# Tuning a nanobody against a phage head closure protein

The target is a phage head closure protein from Bacteroides: MQAGQLKDIIEFEKRELITNEFNEQMIEYHKCLTTKAQVEYSSGSRAIENNEMVVNYSPTFNIRYYHNINETMRIKFNNQYYRIVSIQPFKQYQYKRIITELINE

The starting nanobody, numbered sequentially along the chain rather than by an antibody scheme: QVQLQESGGGLVQAGGSLRLSCVASGRISDEDSMVWFRQAPGKERKFVAAISHGETTYAESVKGRFTISRDNAKNTVHLQMNSLKPEDTAVYYCHSDLLSDLGDYWGKGTQVTVSS

This is the structural model for those sequences.
């Protein structure tokens, strides 16, 4: 197992439904894993919103295959949060490739 | 740098149990991943179990029989192996994937032999 290409640190957070003291259901996120990752930016998309050009980047994170993660979790990286779109085997099942979307709203 | 040393291997009959230990020479945190791998003769090294931030993961072939645990005060990770089968015969390696220095550390391995 080679860690030399995993040069960034990312955090995974689990989603948990809770009921607050006012009997309202809320979503809380709790850190459940900190690990190394290779971050790849395959391409950015460009869109026009409110007559301004907006560049959206959808990073892919590659992590060790033995981490128990799922698509209901989110990733924190560089003080930004990313929704997990899909998790795919990568490099003969030595890694997991995680396709994400930025959560910016 | 971290040095890892495994112990607890040996010869055991099928159905028996062994407890492997891996002691780290440097401080490890509960956020660092500690992993057991094994390598049977003539085969590639395969994942057995991992513990990171209190989450445990097991290879399907060992679920329900093996338990990984961590004692951070002693810088030690254990692999409790129950209901051993001849197919579990391998050299077992301790592996640490440290966040602090991005290092990738391996022990020298301990032999486990399960006789029929």
């Amino acid at each position: 197992m080679q860690a030399g290409q995993l040069k960034d640190i990312i955090e995974f957070e689990k989603r948990e439904l809770i009921t607050n003291e006012f009997n309202e259901q809320m979503i809380e996120y709790h850190k459940c894993l900190t690990t190394k990752a290779q971050v790849e930016y395959s391409s950015g998309s460009r869109a026009i919103e409110n007559n301004e050009m907006v560049v959206n980047y959808s990073p892919t994170f590659n992590i060790r295959y033995y981490h128990n993660i799922n698509e209901t979790m989110r990733i924190k990286f560089n003080n930004q949060y990313y929704r997990i779109v899909s998790i795919q085997p990568f490099k003969q099942y030595q890694y997991k490739r995680i396709i994400t979307e930025l959560i910016n709203e | 740098q971290v040095q890892l040393q495994e112990s607890g291997g040996g010869l055991v009959q099928a159905g028996g149990s062994l407890r492997l230990s891996c002691v780290a020479s440097g401080r490890i945190s509960d956020e660092d991943s500690m992993v057991w791998f094994r390598q049977a003769p003539g085969k590639e090294r395969k994942f057995v179990a991992a513990i990171s931030h209190g989450e445990t993961t097991y290879a399907e072939s060992v679920k329900g029989r093996f338990t990984i645990s961590r004692d951070n005060a002693k810088n030690t990770v254990h692999l409790q192996m129950n209901s051993l089968k001849p197919e579990d015969t391998a050299v077992y390696y301790c592996h640490s994937d440290l966040l602090s220095d991005l290092g990738d550390y391996w022990g020298k391995g301990t032999q486990v032999t399960v006789s029929s």

All structures and binding effects here are computed, and would need experiments to confirm them.

1. The first variant changes L to D at position 98, in the nanobody's CDR3, and ranks lower than the starting design. L98 makes a backbone hydrogen bond to the target's K36. With aspartate the complex cannot be modelled reliably, so the cause is unclear. The starting design remains the template.

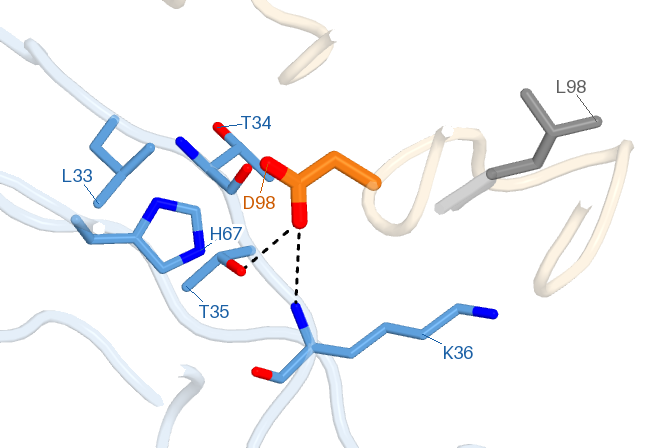
L to D at position 98 near target L33 to K36 and H67, with the old side chain gray, the new one orange and target residues blue. Dashes in these pictures mark polar contacts in a single prediction; a bond that most other predictions lack is treated as absent in the text.

2. Changing D to E at position 97 in CDR3 gives a higher predicted affinity. D97 forms salt bridges with target K36 and R64. E97 keeps the R64 bridge, still rests against K36, and now packs against and hydrogen bonds to Y66, probably thanks to its extra methylene. The nanobody's D104 takes over the K36 salt bridge, while its L98 and G103 lose their backbone bonds to that lysine. This variant becomes the template.

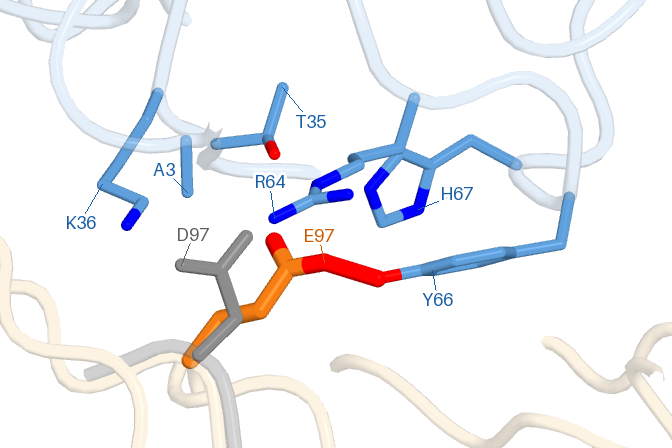
D to E at position 97, with target K36, R64 and Y66.

3. Pairing T to E at position 56 in CDR2 with L to I at position 99 in CDR3 leaves predicted affinity about the same. T56 only grazes target N68, and E56 has no lasting contact. I99 keeps leucine's packing on target T34 and T35 and adds I9, while the nanobody's H53 gains a hydrogen bond to T34. The additions bring no net benefit, and the template stays.

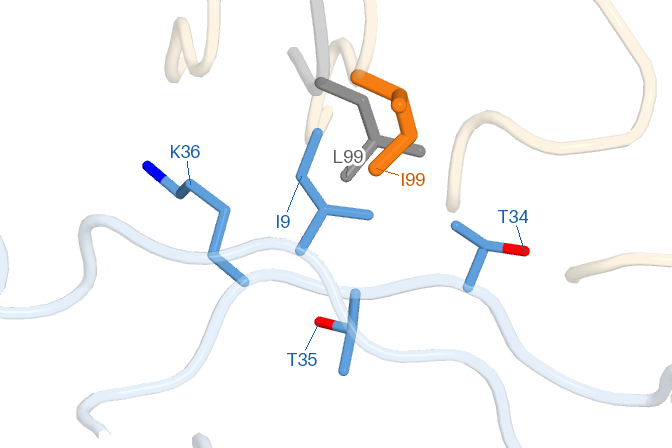
L to I at position 99, with target I9, T34 and T35.

4. With T to Y at position 57 in CDR2 and E to D at position 97, the variant ranks far lower. T57 lightly touches target Y66 and N68, and E97 engages K36, R64 and Y66, but the double mutant has no dependable placement. Since the starting design docks with D97, the bulky tyrosine is a plausible contributor. Neither mutation is kept.

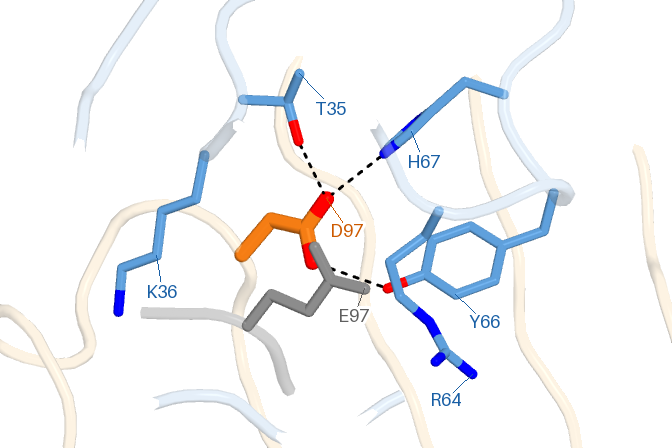
E to D at position 97, with target K36, R64 and Y66.

5. The modelled interaction gets weaker with E to D at position 55 in CDR2 and L to T at position 102 in CDR3. The shorter D55 loses the salt bridge to target K14 and just brushes N68. L102 packs against target K7, I9 and K36 and bonds to K36 through its backbone, whereas T102 hardly reaches K36. Either loss could matter, and both mutations are dropped.

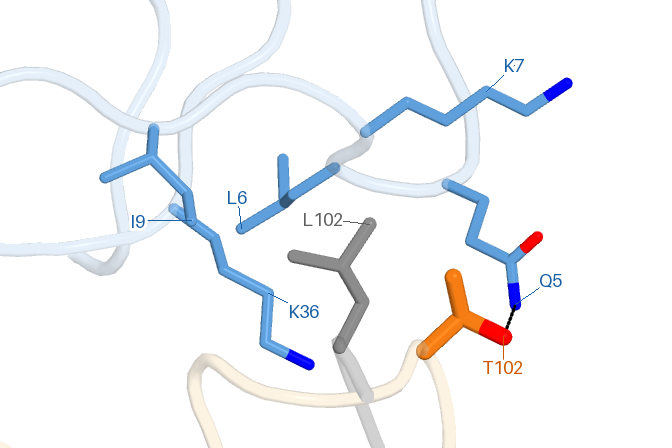
L to T at position 102, with target K7, I9 and K36.

6. On its own, L to I at position 102 is predicted to be harmful. Isoleucine keeps the backbone bond to target K36, but packs on G4 instead of K7, I9 and K36. The nanobody's L98 and D101 gain backbone bonds to K36, while D104 loses its salt bridge there. The two side chains are isomers, so shape seems to matter, and leucine stays.

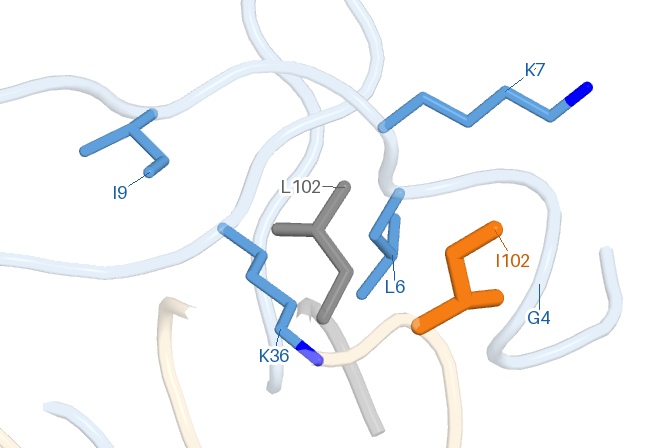
L to I at position 102, with target G4, K7, I9 and K36.

7. Two CDR3 mutations, L to P at position 99 and G to R at position 103, together lower the predicted affinity. P99 keeps contact with target T34 and trades T35 for I9. R103 makes a backbone bond to target K36, which G103 only skims. Proline may constrain the loop, or arginine may be unwelcome beside a lysine, but this variant cannot separate the two and is discarded.

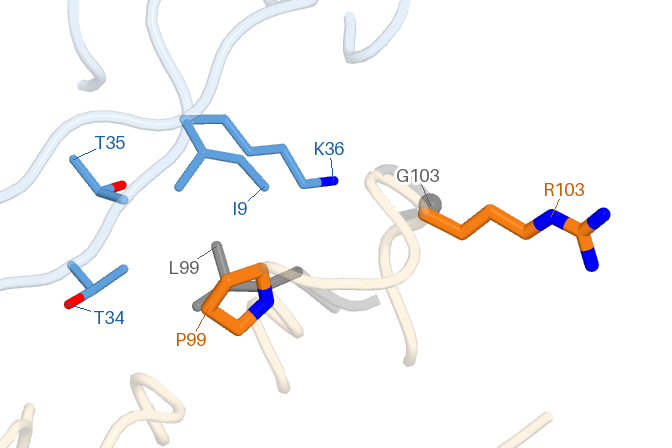
L to P at position 99 and G to R at position 103, with target I9 and T34 to K36.

8. In CDR1, V to M at position 35 is predicted to be harmless, with no real gain. Both hydrophobic side chains pack on target Y66. Elsewhere, the nanobody's H53 gains a hydrogen bond to target T34, but F47 loses contact with Y65, and E31 approaches the like-charged target E11. These shifts may cancel out, and the template keeps valine.

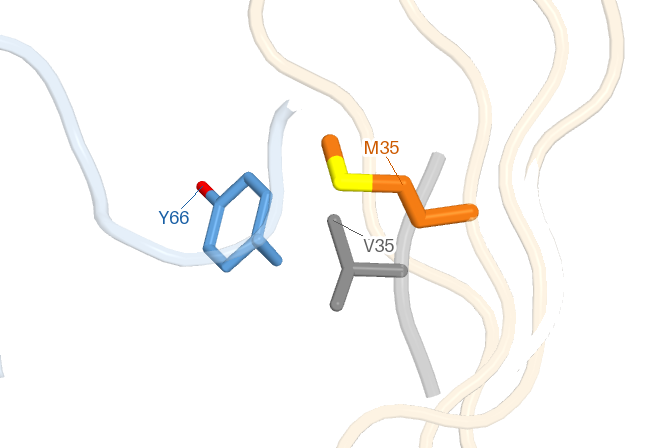
V to M at position 35, beside target Y66.

9. The predicted effect of S to E at position 52 in CDR2 is negative. Serine makes only glancing contact with target C32, L33 and T34, while glutamate packs on L33 and H67 and hydrogen bonds to H67. The added contacts do not explain the drop, though partly burying a charge could be costly. Serine is retained.

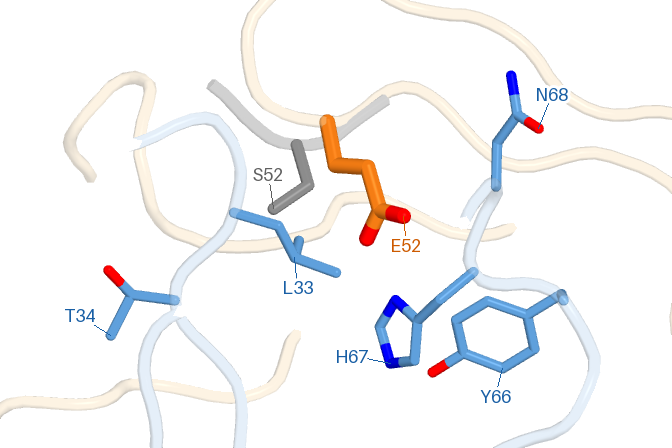
S to E at position 52, with target L33, T34 and H67.

10. A variant with L to V at position 102 ranks lower. Valine only brushes target A3, G4 and K36, giving up leucine's packing on K7, I9 and K36 and its backbone bond. The nanobody's D104 again loses its K36 salt bridge. Hydrophobicity alone appears insufficient without leucine's reach and shape, so the template is unchanged.

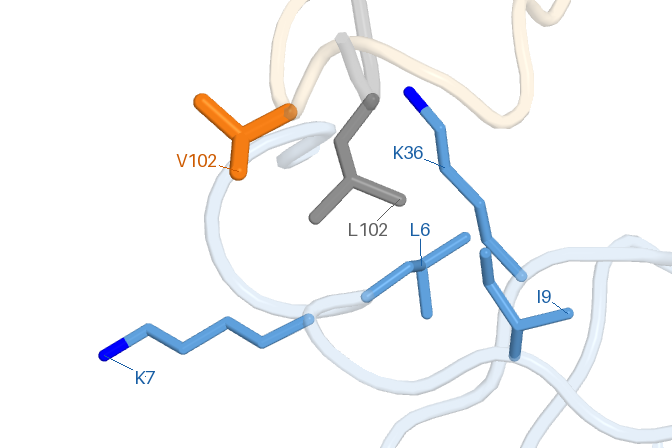
L to V at position 102, with target K7, I9 and K36.

11. Combining L to Y at position 102 with G to R at position 103 weakens the modelled interaction. Despite its size, Y102 makes only faint contact with target A3, L6 and K36, and R103 touches K36 as lightly as glycine does. The lost leucine packing echoes the other variants at 102, although arginine may share the blame. Neither is carried forward.

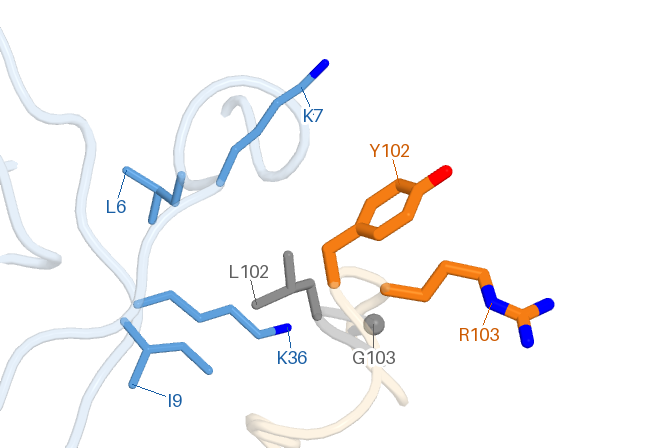
L to Y at position 102 and G to R at position 103, with target L6, K7, I9 and K36.

12. Predicted affinity is far lower with E to V at position 97, and the model finds no convincing complex. Valine can supply neither glutamate's salt bridge to target R64 nor its hydrogen bond to Y66. This polar, positively charged patch probably needs an acidic partner, and glutamate stays.

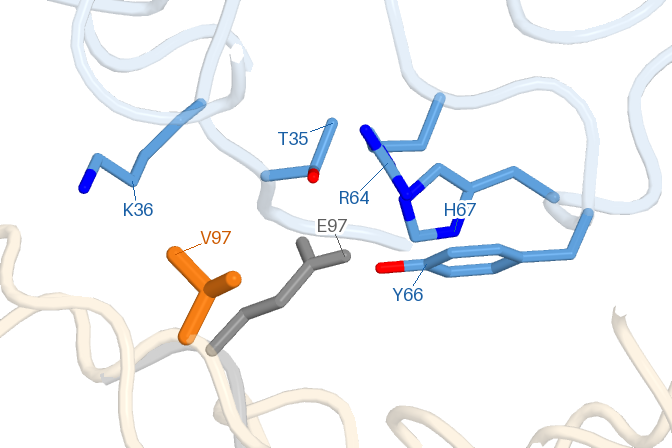
E to V at position 97, with target K36, R64 and Y66.

13. Switching T to N at position 57 is predicted to be helpful. In the template, threonine sits at the margin of target Y66 and N68. Asparagine hydrogen bonds to the Y66 backbone and packs against N68, suggesting that a compact amide suits the exposed backbone of this loop. N57 joins E97 in the template.

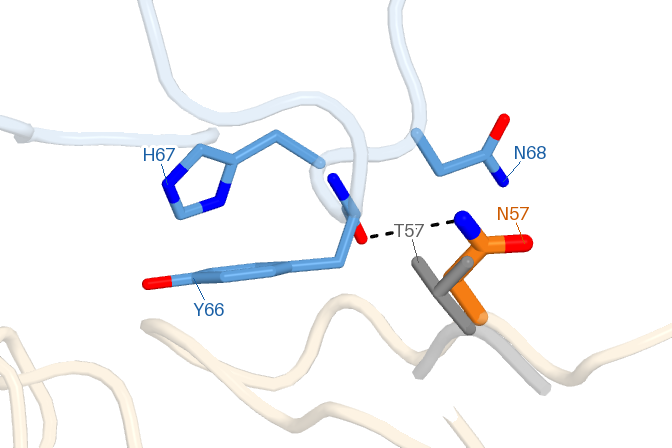
T to N at position 57, with target Y66, H67 and N68.

14. The mutation S to T at position 52 lowers predicted affinity. Threonine turns a light touch on target L33 into packing, but the nanobody's E55 loses its contact with target C32. Glutamate also fares poorly here, so there may be little room for anything beyond serine, which stays.

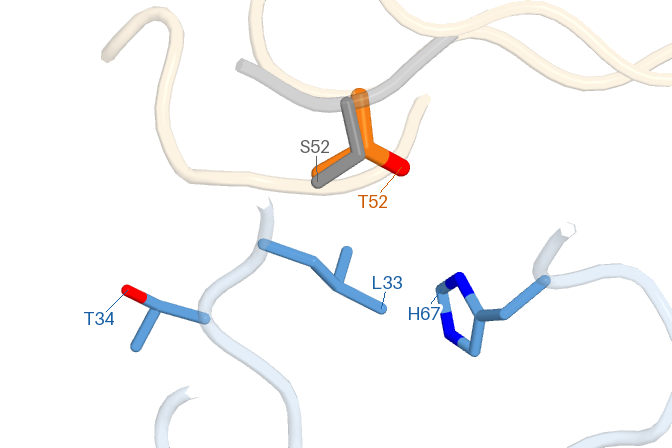
S to T at position 52, with target L33, T34 and H67.

15. Made alone, E to D at position 97 has a negative predicted effect. In the current template, E97 hydrogen bonds to target T35, Y66 and H67 and packs on K36. Aspartate replaces all this with a K36 salt bridge, and the nanobody's L102 loses its hold on target I9 and K36. With the charge unchanged, length is the likely difference, and E97 is kept.

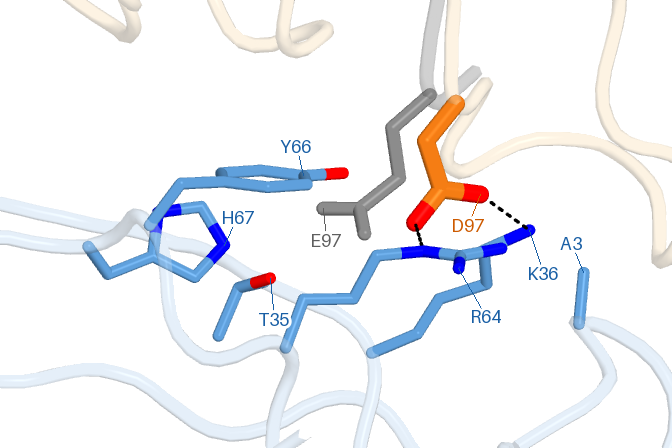
E to D at position 97, with target T35, K36, Y66 and H67.

16. The variant carrying E to V at position 55 and L to H at position 99 ranks lower. V55 still packs on target C32 but cannot form the salt bridge to K14. H99 retains target I9 while losing T34 and T35. Both positions give up contacts, so neither can be singled out, and the template stands.

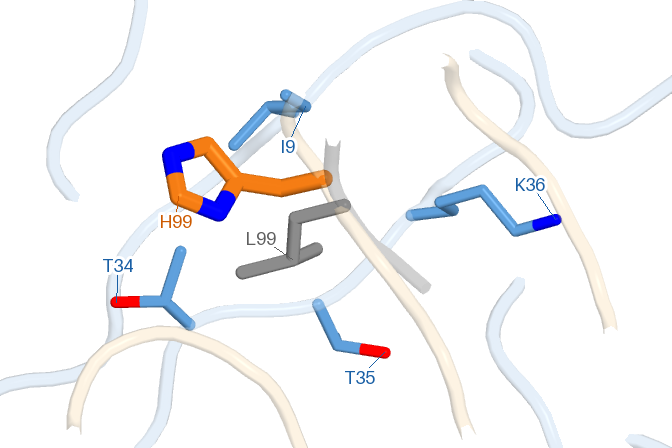
L to H at position 99, with target I9, T34 and T35.

17. In CDR2, A to V at position 50 together with E to W at position 55 strengthens the modelled interaction. V50 packs on target Y66, which alanine scarcely reaches. W55 gives up the K14 salt bridge but lies against target K14, C32, N68 and M73, and hydrogen bonds to the N68 backbone. The broad indole ring and the extra packing on Y66 could both contribute, and both mutations enter the template.

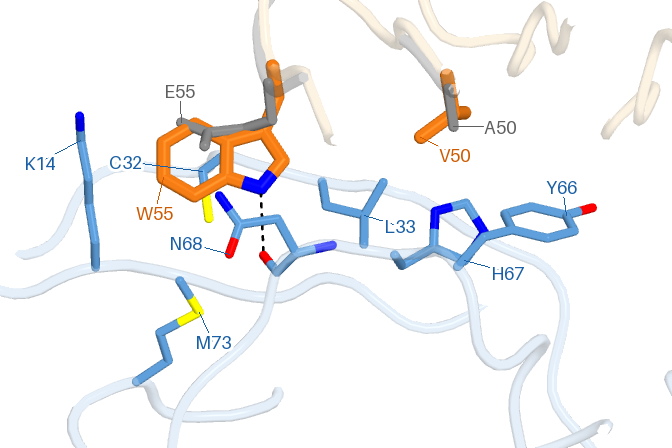
E to W at position 55 and A to V at position 50, with target K14, C32, Y66, N68 and M73.

18. Changing G to S at position 103 makes little difference to predicted affinity. Both residues only skim target K36. The nanobody's L98 and D101 gain backbone bonds to K36, while L99 and L102 lose target I9 and E97 loses its bond to T35. The exchange seems roughly even, and glycine remains.

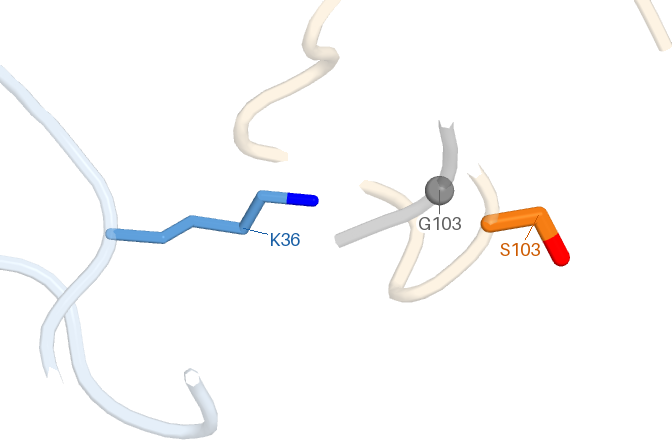
G to S at position 103, beside target K36.

19. With L to V at position 98 and L to N at position 99, the variant ranks about level with the template. V98 loses leucine's slight touch on target K36. N99 keeps target I9 and swaps packing on T34 and T35 for a hydrogen bond to the T34 backbone, which may compensate. Neither mutation is adopted.

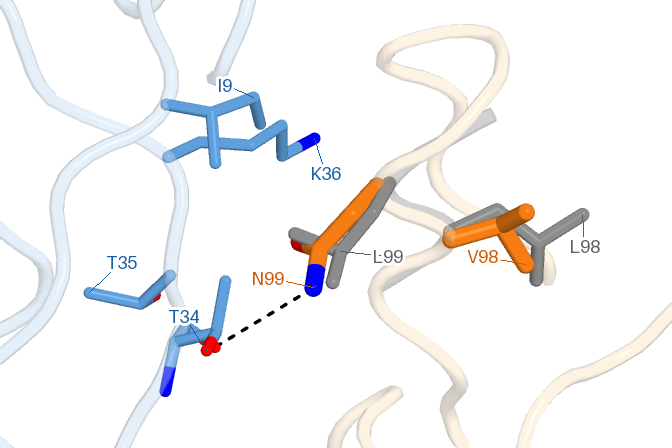
L to V at position 98 and L to N at position 99, with target I9 and T34 to K36.

The best design comes from variant 17 and carries V50, W55, N57 and E97. It ranks far higher than the start, with moderate confidence in its predicted interface.

Its sequence is: QVQLQESGGGLVQAGGSLRLSCVASGRISDEDSMVWFRQAPGKERKFVAVISHGWTNYAESVKGRFTISRDNAKNTVHLQMNSLKPEDTAVYYCHSELLSDLGDYWGKGTQVTVSS

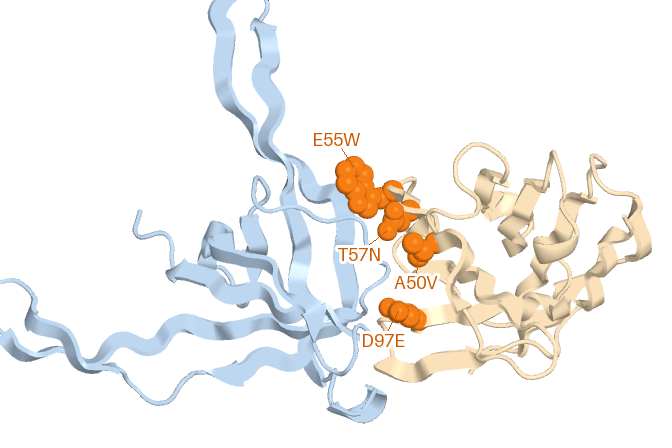
The whole final complex, with the target pale blue, the nanobody pale orange and side chains that differ from the start as orange spheres.

The predictions favor a binder that grips two features of this target, Y66 and K36. Target Y66 is surrounded by the nanobody's hydrophobic V35, V50 and framework F37 and F47, while a compact amide at position 57 bonds to its backbone. Next door, tryptophan at 55 covers target K14, C32, N68 and M73, though its predicted benefit is only seen together with V50.

Around target K36, the predictions favor acids and well-fitted hydrophobic side chains in CDR3. Glutamate at 97 reaches target T35, K36 and Y66, D104 pairs with K36 and R64, and leucine at 102 lies against K7, I9 and K36. Position 99 covers target I9 and T34 and appears more tolerant, accepting isoleucine or asparagine in paired mutations. In CDR1, E31 adds a salt bridge to target K31.

The changes to avoid, by these predictions, are shortening or removing the acid at 97, replacing leucine at 102, enlarging serine at 52 and placing aspartate at 98. Tyrosine at 57 and arginine at 103 are also suspect, though each appears only alongside another mutation.